# Fitting a nanobody to a DUF7079 protein

This site on a DUF7079 domain-containing protein mixes oily side chains, which favor burial, with acidic ones, which are costly to strip of water. A binder, here a nanobody, has to cope with both. All structures and binding outcomes below are computed predictions, not laboratory measurements.

Target sequence: MGGQLDQRELWLALSYLFVDNEVDYVQIAAVAKSYSMVDVEDALFKMVAPVCIFNFFVSVPPIWFCFDREQLFSDIDSLIEKRAKQGPLGKCFTAVGERVLRFLGSDDWAELKAEIERANQKWG

Starting nanobody: QLQLVESGGGLVQAGGSMRLSCAASRNISNSIVGWHRQAPGKQRELVAKILLFSTEYADSVKGRFTISRDNTKNTVYLQMNSLKVEDTAVYYCAASLFFSNYLYWGQGTQVTVSS

Predicted complex (target, then binder):
């Protein structure tokens, strides 16, 4: 039996919320069901959404690079490193940004959460 | 899945007014909602969009059209004033959740402006 759950596999699954096609919540939930709901929510709003949506307000074209496994992990590692060096003002910006993402992404989260809950129901 | 139903289209004389409605099957208060139109032989174009309190309009409709939202009814409106013959088109409501670029579309409502 394996050791600890692979956090990077959760990040990759969650990145599939940020796509140009219809979101396949069932496939994301199949991975996410192995993690606690708190861990999934935190990974989404603290790690994945900040790196995947960063260009939404700034860039043209609106091409998401979050399905590139290597780029996703690199961007999250960079985010973690930058946050470790933040002063009080930067920490305030990070906290405000997370709250904004949680508010704006609340319907996206509700869809995934419902599907995770369905995936955790046992038949039989 | 999000479903959108447009209503309010029809025939109107030039210079007249008309209000389109887009009813959503669930809460869209945090959704990006837009009105697009497609005239015969032309590409579908964005007319107006709304996210929270922010609105954006095509140059061709600025000052004449107003997009608004009633979150208690899960409904978005397009008030069209001073209508012109060139506004004749099928009008579509479109919405996305915040994280995805995927647009859910209504089936459209015809607006015909007669001279």
């Amino acid at each position: 039996m394996g050791g600890q759950l692979d956090q990077r596999e959760l990040w990759l699954a969650l990145s599939y919320l940020f796509v140009d096609n219809e979101v396949d919540y069932v496939q994301i939930a199949a991975v996410a069901k192995s993690y606690s709901m708190v861990d999934v929510e935190d990974a989404l709003f603290k790690m994945v959404a900040p790196v995947c949506i960063f260009n939404f307000f700034v860039s043209v074209p609106p091409i998401w690079f979050c399905f590139d496994r290597e780029q996703l992990f690199s961007d999250i590692d960079s985010l973690i490193e930058k946050r470790a060096k933040q002063g009080p003002l930067g920490k305030c910006f990070t906290a405000v940004g997370e709250r904004v993402l949680r508010f704006l992404g609340s319907d996206d989260w509700a869809e995934l959460k419902a599907e995770i809950e369905r995936a955790n129901q046992k038949w039989g | 899945q999000l479903q959108l139903v447009e209503s309010g289209g029809g025939l109107v004389q030039a210079g007249g007014s008309m209000r389109l409605s887009c009813a959503a099957s669930r809460n869209i208060s945090n959704s990006i909602v837009g009105w697009h139109r497609q005239a015969p032989g032309k590409q579908r174009e964005l007319v107006a969009k709304i996210l929270l309190f922010s609105t954006e309009y095509a140059d061709s409709v600025k000052g004449r059209f107003t997009i608004s939202r009633d979150n208690t009814k899960n409904t978005v409106y397009l008030q069209m004033n001073s209508l012109k013959v060139e506004d004749t088109a099928v009008y579509y409501c479109a919405a996305s959740l915040f994280f995805s670029n995927y647009l859910y579309w209504g089936q459209g409502t015809q607006v015909t402006v007669s001279s």

Residues are numbered sequentially along each chain, without an antibody numbering scheme. Every swap is made in the binder, on the best version so far, called the working design.

## CDR3 and its surroundings

Is lysine in place of Tyr102, which rests against the target's Asn21 and Glu22, a gain, a loss or neutral for binding?

A predicted gain, and Lys102 enters the working design. The lysine only grazes target Glu22, while binder Glu56 gains a hydrogen bond to the backbone of target Val60. A positive charge may suit this acidic neighborhood even without a close partner.

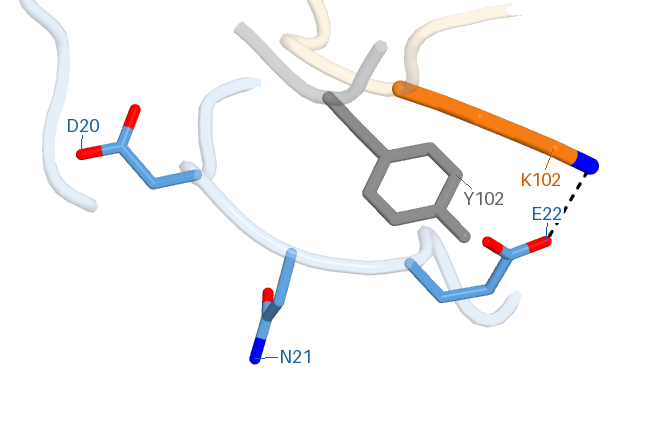
Lysine (orange) in place of Tyr102 (gray), with target Asp20, Asn21 and Glu22 in blue. Throughout, dashed lines are the polar contacts of just the one model drawn; the text goes by what most predictions agree on, which may be fewer bonds.

Binder Asn101 touches target Asp20 and shares a backbone hydrogen bond with target Val19. What does glutamine in its place do to affinity?

It has no discernible predicted effect, so Asn101 stays. Glutamine instead meets target Pro61 and Trp64 and bonds to the backbone of Pro62, while binder Asn30 gains a hydrogen bond to target Asp107. The gains and losses apparently balance.

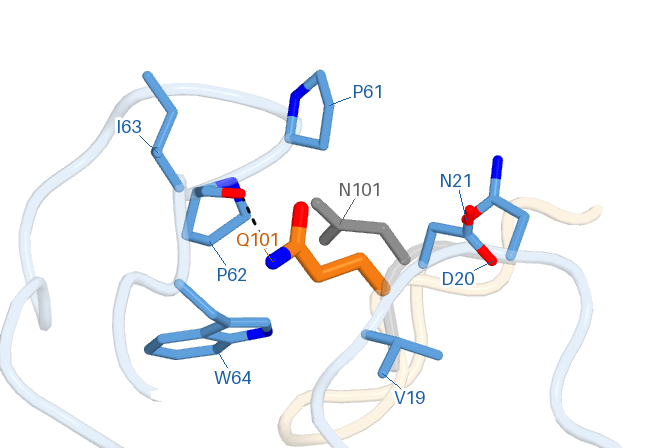
Glutamine in place of Asn101, with target Val19, Asp20, Pro61, Pro62 and Trp64.

Binder Phe99 sits in a target pocket lined by Phe18, Leu44, Phe45, Ala49 and Ile53. Binder Ser100 makes a backbone hydrogen bond to target Asp108, and Lys102 grazes target Glu22. Do histidine in place of Phe99 and tyrosines in place of Ser100 and Lys102 give better affinity?

No, predicted affinity is far poorer, and no reliable bound arrangement emerges. Polar histidine may suit the oily pocket badly, but its share of the loss cannot be separated out.

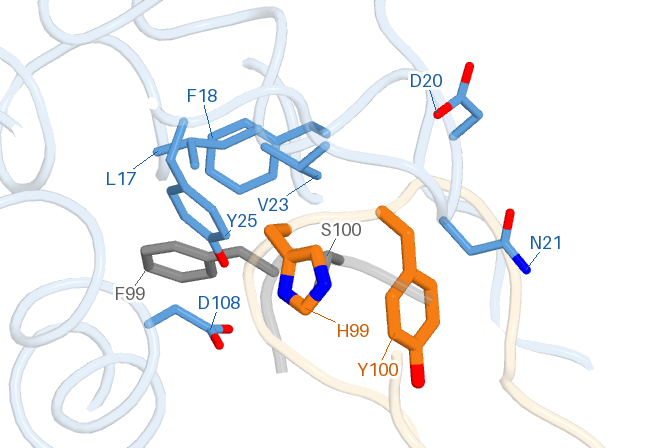
Histidine in place of Phe99 and tyrosine in place of Ser100, with target Phe18, Val23 and Asp108.

## Around target Asp107

Binder Ser31 and Ser54 lightly brush target Asp107 and Val60, respectively, and binder Asn101 meets target Val19 and Asp20. With asparagine in place of Ser31, phenylalanine in place of Ser54 and glutamine in place of Asn101, is the binder stronger or weaker?

Stronger, as modelled, and all three swaps carry forward. Binder Asn31 and Asn30 gain hydrogen bonds to target Asp107, while Phe54 finds no lasting partner and Gln101 makes only glancing contacts. Binder Ile32, Glu56 and Phe98 lose contacts along the target's Val60 to Pro62 stretch. The bonds to Asp107 could explain the gain, though no swap is isolated.

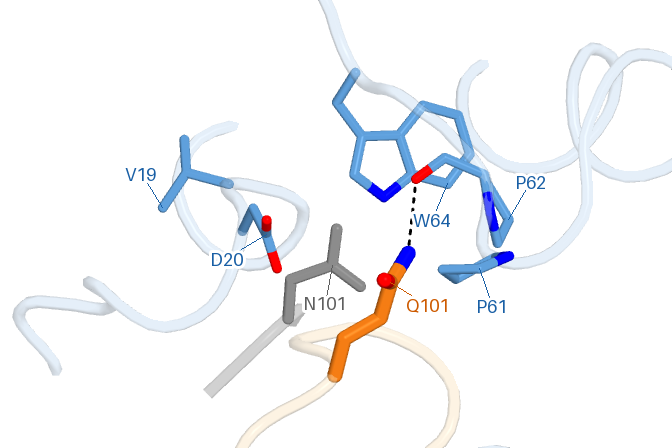
Glutamine in place of Asn101, with target Val19, Asp20, Pro62 and Trp64.

Say we put phenylalanine in place of Asn31, which hydrogen-bonds to target Asp107. Gain, loss or no real change?

A computed gain, so Phe31 joins the working design. The ring lies against Asp107 without the hydrogen bond. Broader surface contact may be worth more here, perhaps because binder Asn30 still gives the acid a polar partner.

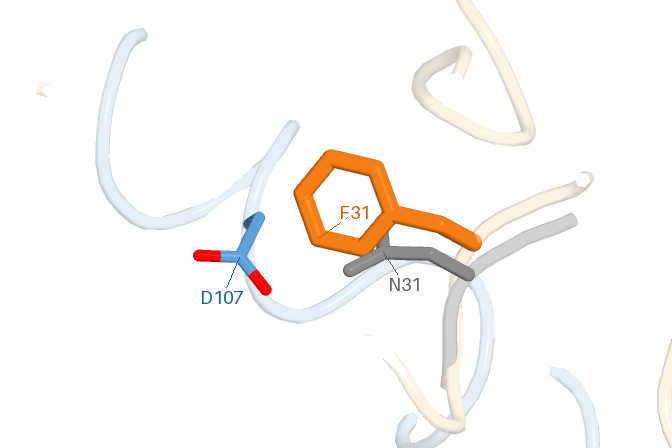
Phenylalanine in place of Asn31, with target Asp107.

## The hydrophobic pocket

In the working design, binder Glu56 touches target Ser59 and again bonds to the Val60 backbone. Binder Phe98 lies against target Ile53, Phe56 and Leu104, and binder Phe99 occupies the pocket. Is a variant with tryptophans in place of Glu56 and Phe98, and lysine in place of Phe99, a gain, a loss or neutral?

A large predicted loss, with no trustworthy placement on the target. Burying lysine's charge in an oily pocket is probably costly, though either tryptophan could also interfere.

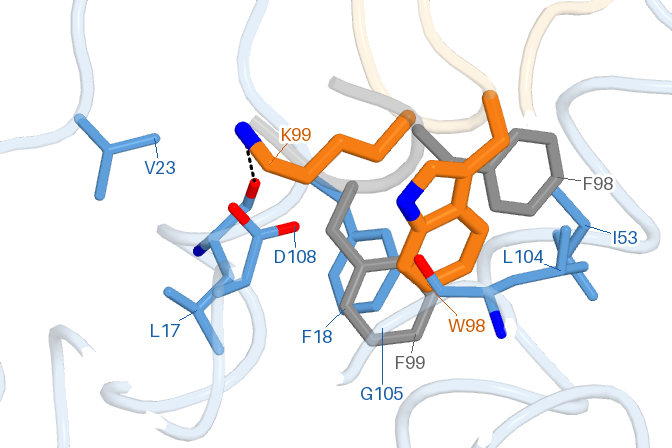
Lysine in place of Phe99 and tryptophan in place of Phe98, with target Phe18, Ile53 and Leu104.

How does affinity respond to just valine in place of Phe99, whose ring reaches target Leu44, Phe45, Ala49 and Ile53?

Predicted affinity decreases. Valine keeps the backbone hydrogen bonds to target Trp64 and Asp108 and touches Leu17 and Phe18, but misses the rest of the lining. Binder Lys49 gains a hydrogen bond to target Val60, and binder Tyr104 loses one to target Glu111. Valine is oily but seems too small for the pocket.

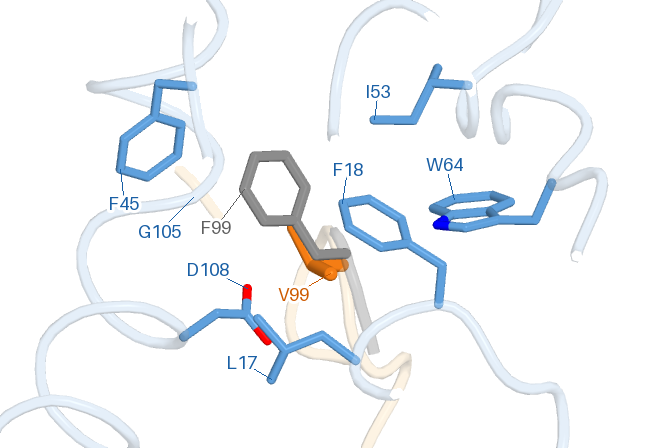
Valine in place of Phe99, with target Leu17, Phe18, Phe45 and Ile53.

## The polar rim

Binder Asn30 touches target Phe103 and Leu104 and hydrogen-bonds to Ser106 and Asp107. Does phenylalanine in its place give better affinity than the working design has?

No, far poorer affinity is expected. The ring keeps the oily contacts but cannot make those hydrogen bonds, which is the likely cost. Binder Lys102 and Tyr104 also release target Glu111, and new contacts with target Val19 and Glu22 do not compensate.

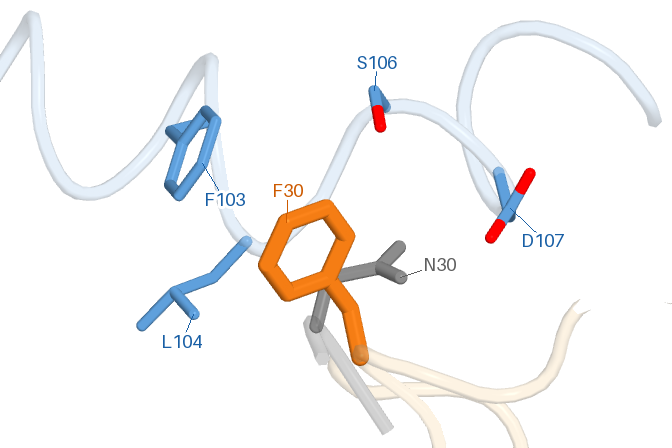
Phenylalanine in place of Asn30, with target Phe103, Leu104, Ser106 and Asp107.

Binder Arg26 forms a salt bridge with target Asp107, binder Thr55 has no regular partner, and binder Gln101 touches target Trp64. Do histidine in place of Arg26, serine in place of Thr55 and phenylalanine in place of Gln101 make a stronger binder or a weaker one?

A far weaker one, by prediction. Phe101 settles against target Pro61, Pro62 and Trp64, but neither His26 nor Ser55 holds the target. The missing salt bridge is a plausible cause, unproven by this combination.

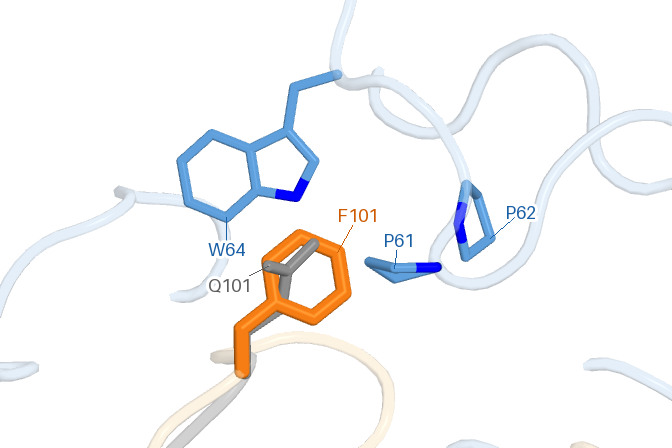
Phenylalanine in place of Gln101, with target Pro61, Pro62 and Trp64.

Binder Phe31 touches target Asp107, Leu97 touches target Asp107 and Asp108, and Lys102 now forms a salt bridge with target Glu111. Say we put histidine in place of Phe31, asparagine in place of Leu97 and isoleucine in place of Lys102. Gain, loss or no real change?

A modelled loss. His31 only skims Asp107, Asn97 retains just Asp108, and Ile102 meets target Tyr25. Binder Asn30 gains a bond to the target's Phe103 backbone, but Glu111 loses both its salt bridge and its bond from binder Tyr104. A looser hold on these acids may be responsible.

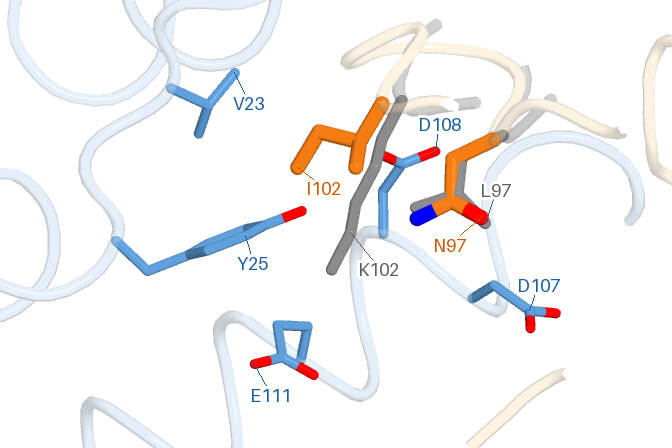
Asparagine in place of Leu97 and isoleucine in place of Lys102, with target Tyr25, Asp107, Asp108 and Glu111.

Binder Ser29 grazes target Phe103, Glu56 holds target Ser59 and Val60, and Leu97 covers target Asp107 and Asp108. Do arginine in place of Ser29, glycine in place of Glu56 and isoleucine in place of Leu97 count as a gain, a loss or neutral?

A large computed loss. The binder's position is too uncertain for contacts to explain why.

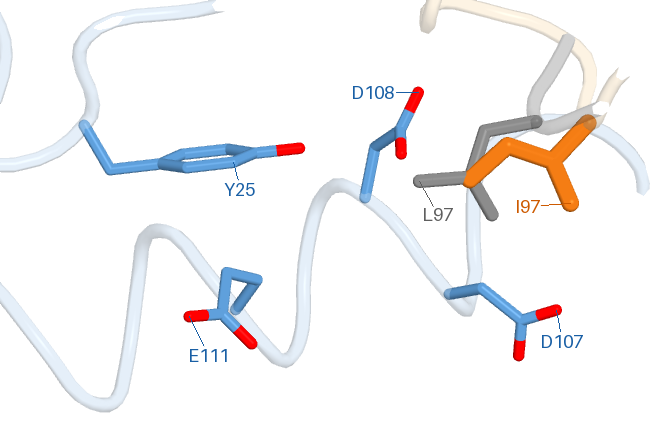
Isoleucine in place of Leu97, with target Tyr25, Asp107, Asp108 and Glu111.

What happens to affinity with glutamate in place of Arg26, the salt-bridge partner of target Asp107?

Predicted affinity falls sharply. Glu26 has no stable contact, and binder Tyr104 loses its bond to target Glu111. This lone swap suggests that position 26 needs a positive charge facing the acidic helix, which also fits the earlier variant carrying the largely neutral His26.

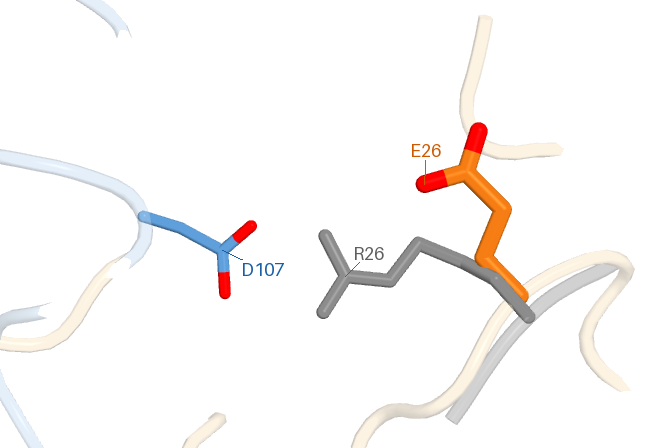
Glutamate in place of Arg26, with target Asp107.

## Across CDR2 and CDR3

Does tryptophan in place of Lys49, which lies against target Pro61, improve on the working design's affinity?

No, the computed affinity is poorer. Tryptophan makes no persistent contact with the target. A slender, flexible chain probably reaches this loop more easily than a rigid double ring.

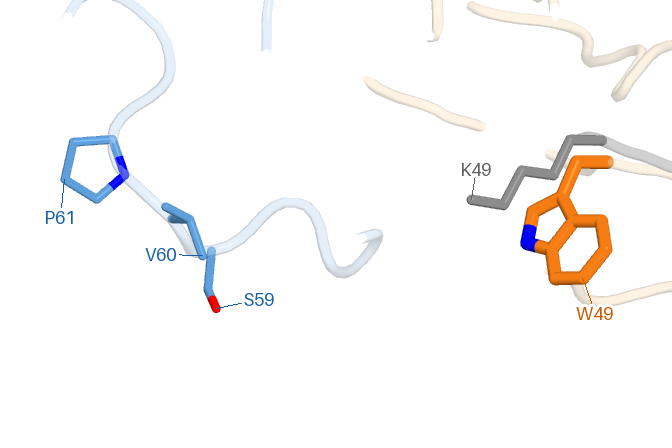
Tryptophan in place of Lys49, with target Ser59, Val60 and Pro61.

Binder Ser29 grazes target Phe103, Leu52 touches target Phe103 and Leu104, and binder Phe99 fills the pocket. With methionines in place of Ser29 and Leu52, and tryptophan in place of Phe99, is binding stronger or weaker?

Far weaker, as predicted. Trp99 keeps the pocket contacts and adds target Leu101, but loses the backbone bond to target Trp64, while binder Phe98 leaves target Ile53. Met29 engages Phe103 as Met52 gives it up. Despite new contacts elsewhere, the larger ring may unsettle CDR3, although the methionines could share the blame.

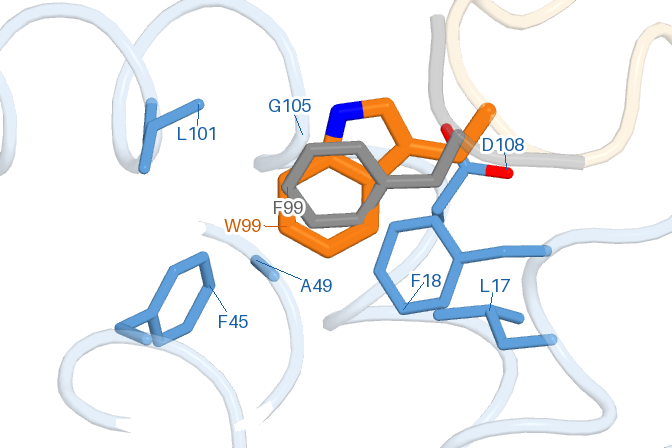
Tryptophan in place of Phe99, with target Phe18, Phe45, Ala49 and Leu101.

Binder Leu97 touches target Asp107 and Asp108, Gln101 touches target Trp64, and Lys102 pairs with target Glu111. Say we put glycine in place of Leu97, asparagine in place of Gln101 and glutamate in place of Lys102. Gain, loss or no real change?

A large predicted loss. The binder shifts, Gly97 and Asn101 make only faint contacts, and Glu102 lies near the like charge of target Glu22. Binder Tyr104 also loses target Glu111. Repulsion and a floppier loop may both contribute.

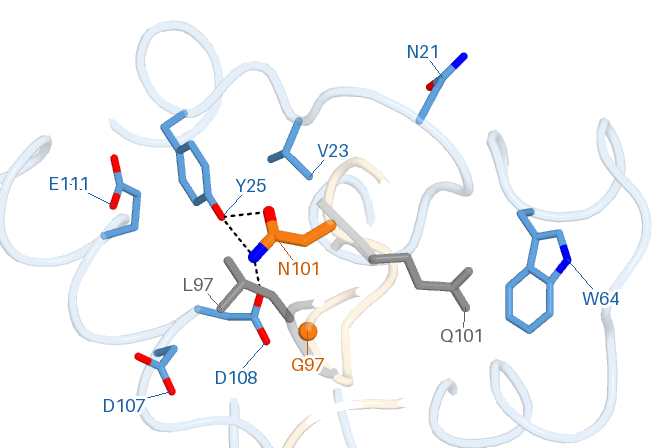
Asparagine in place of Gln101 and glycine in place of Leu97, with target Asn21, Trp64, Asp107 and Asp108.

Binder Arg26 pairs with target Asp107, and Phe98 covers target Ile53, Phe56 and Leu104. Binder Ser100 touches target Val23 and hydrogen-bonds to Asp108. Are histidine in place of Arg26, methionine in place of Phe98 and tryptophan in place of Ser100 together a gain, a loss or neutral?

A large modelled loss, without a dependable structure of the complex. Lost charge, lost ring contact and crowding at position 100 are all possible causes.

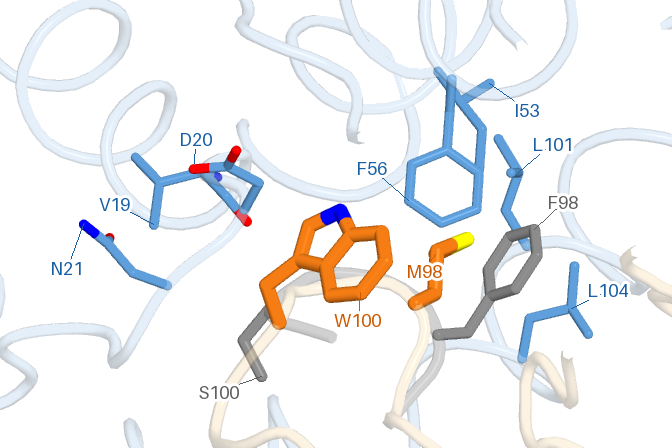
Methionine in place of Phe98 and tryptophan in place of Ser100, with target Val19, Ile53, Phe56 and Leu104.

## What this target wants

The best design overall carries Phe31, Phe54, Gln101 and Lys102 and is predicted to bind far better than the start. Its interface is modelled with confidence, and binder Phe54 now rests against target Phe57.

Final sequence: QLQLVESGGGLVQAGGSMRLSCAASRNISNFIVGWHRQAPGKQRELVAKILLFFTEYADSVKGRFTISRDNTKNTVYLQMNSLKVEDTAVYYCAASLFFSQKLYWGQGTQVTVSS

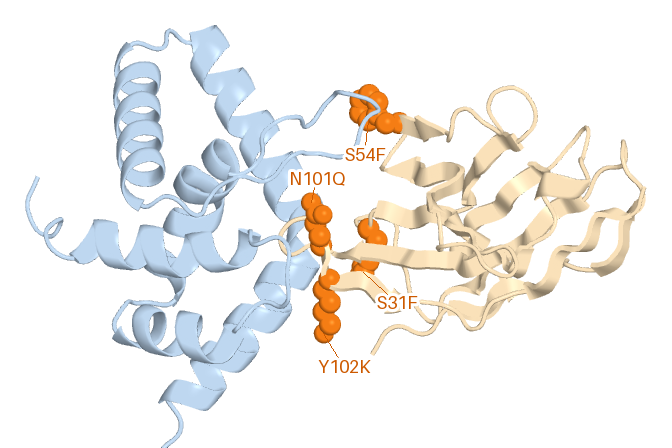
The whole final complex, with the target pale blue, the binder pale orange and side chains that differ from the start as orange spheres.

The predictions favor an aromatic core with polar, positively charged surroundings. Binder Phe99 fills the hydrophobic pocket, while Phe98 and Leu52 cover nearby oily surface, though neither of those was swapped alone. Facing the acidic helix, the favored binder residues are Arg26 for target Asp107, Lys102 for target Glu111, and a hydrogen-bonding Asn30 for target Ser106 and Asp107. Binder Leu97, Ser100 and Tyr104 add contacts along that helix. Phenylalanine is preferred to asparagine at position 31, and lysine to tryptophan at 49.

The predictions disfavor shrinking Phe99 to valine, reversing the charge of Arg26 and trading Asn30's hydrogen bonds for a ring. Less certainly, since the evidence comes from combined swaps, they also disfavor an acid at 102 and a polar, charged or oversized side chain at 99.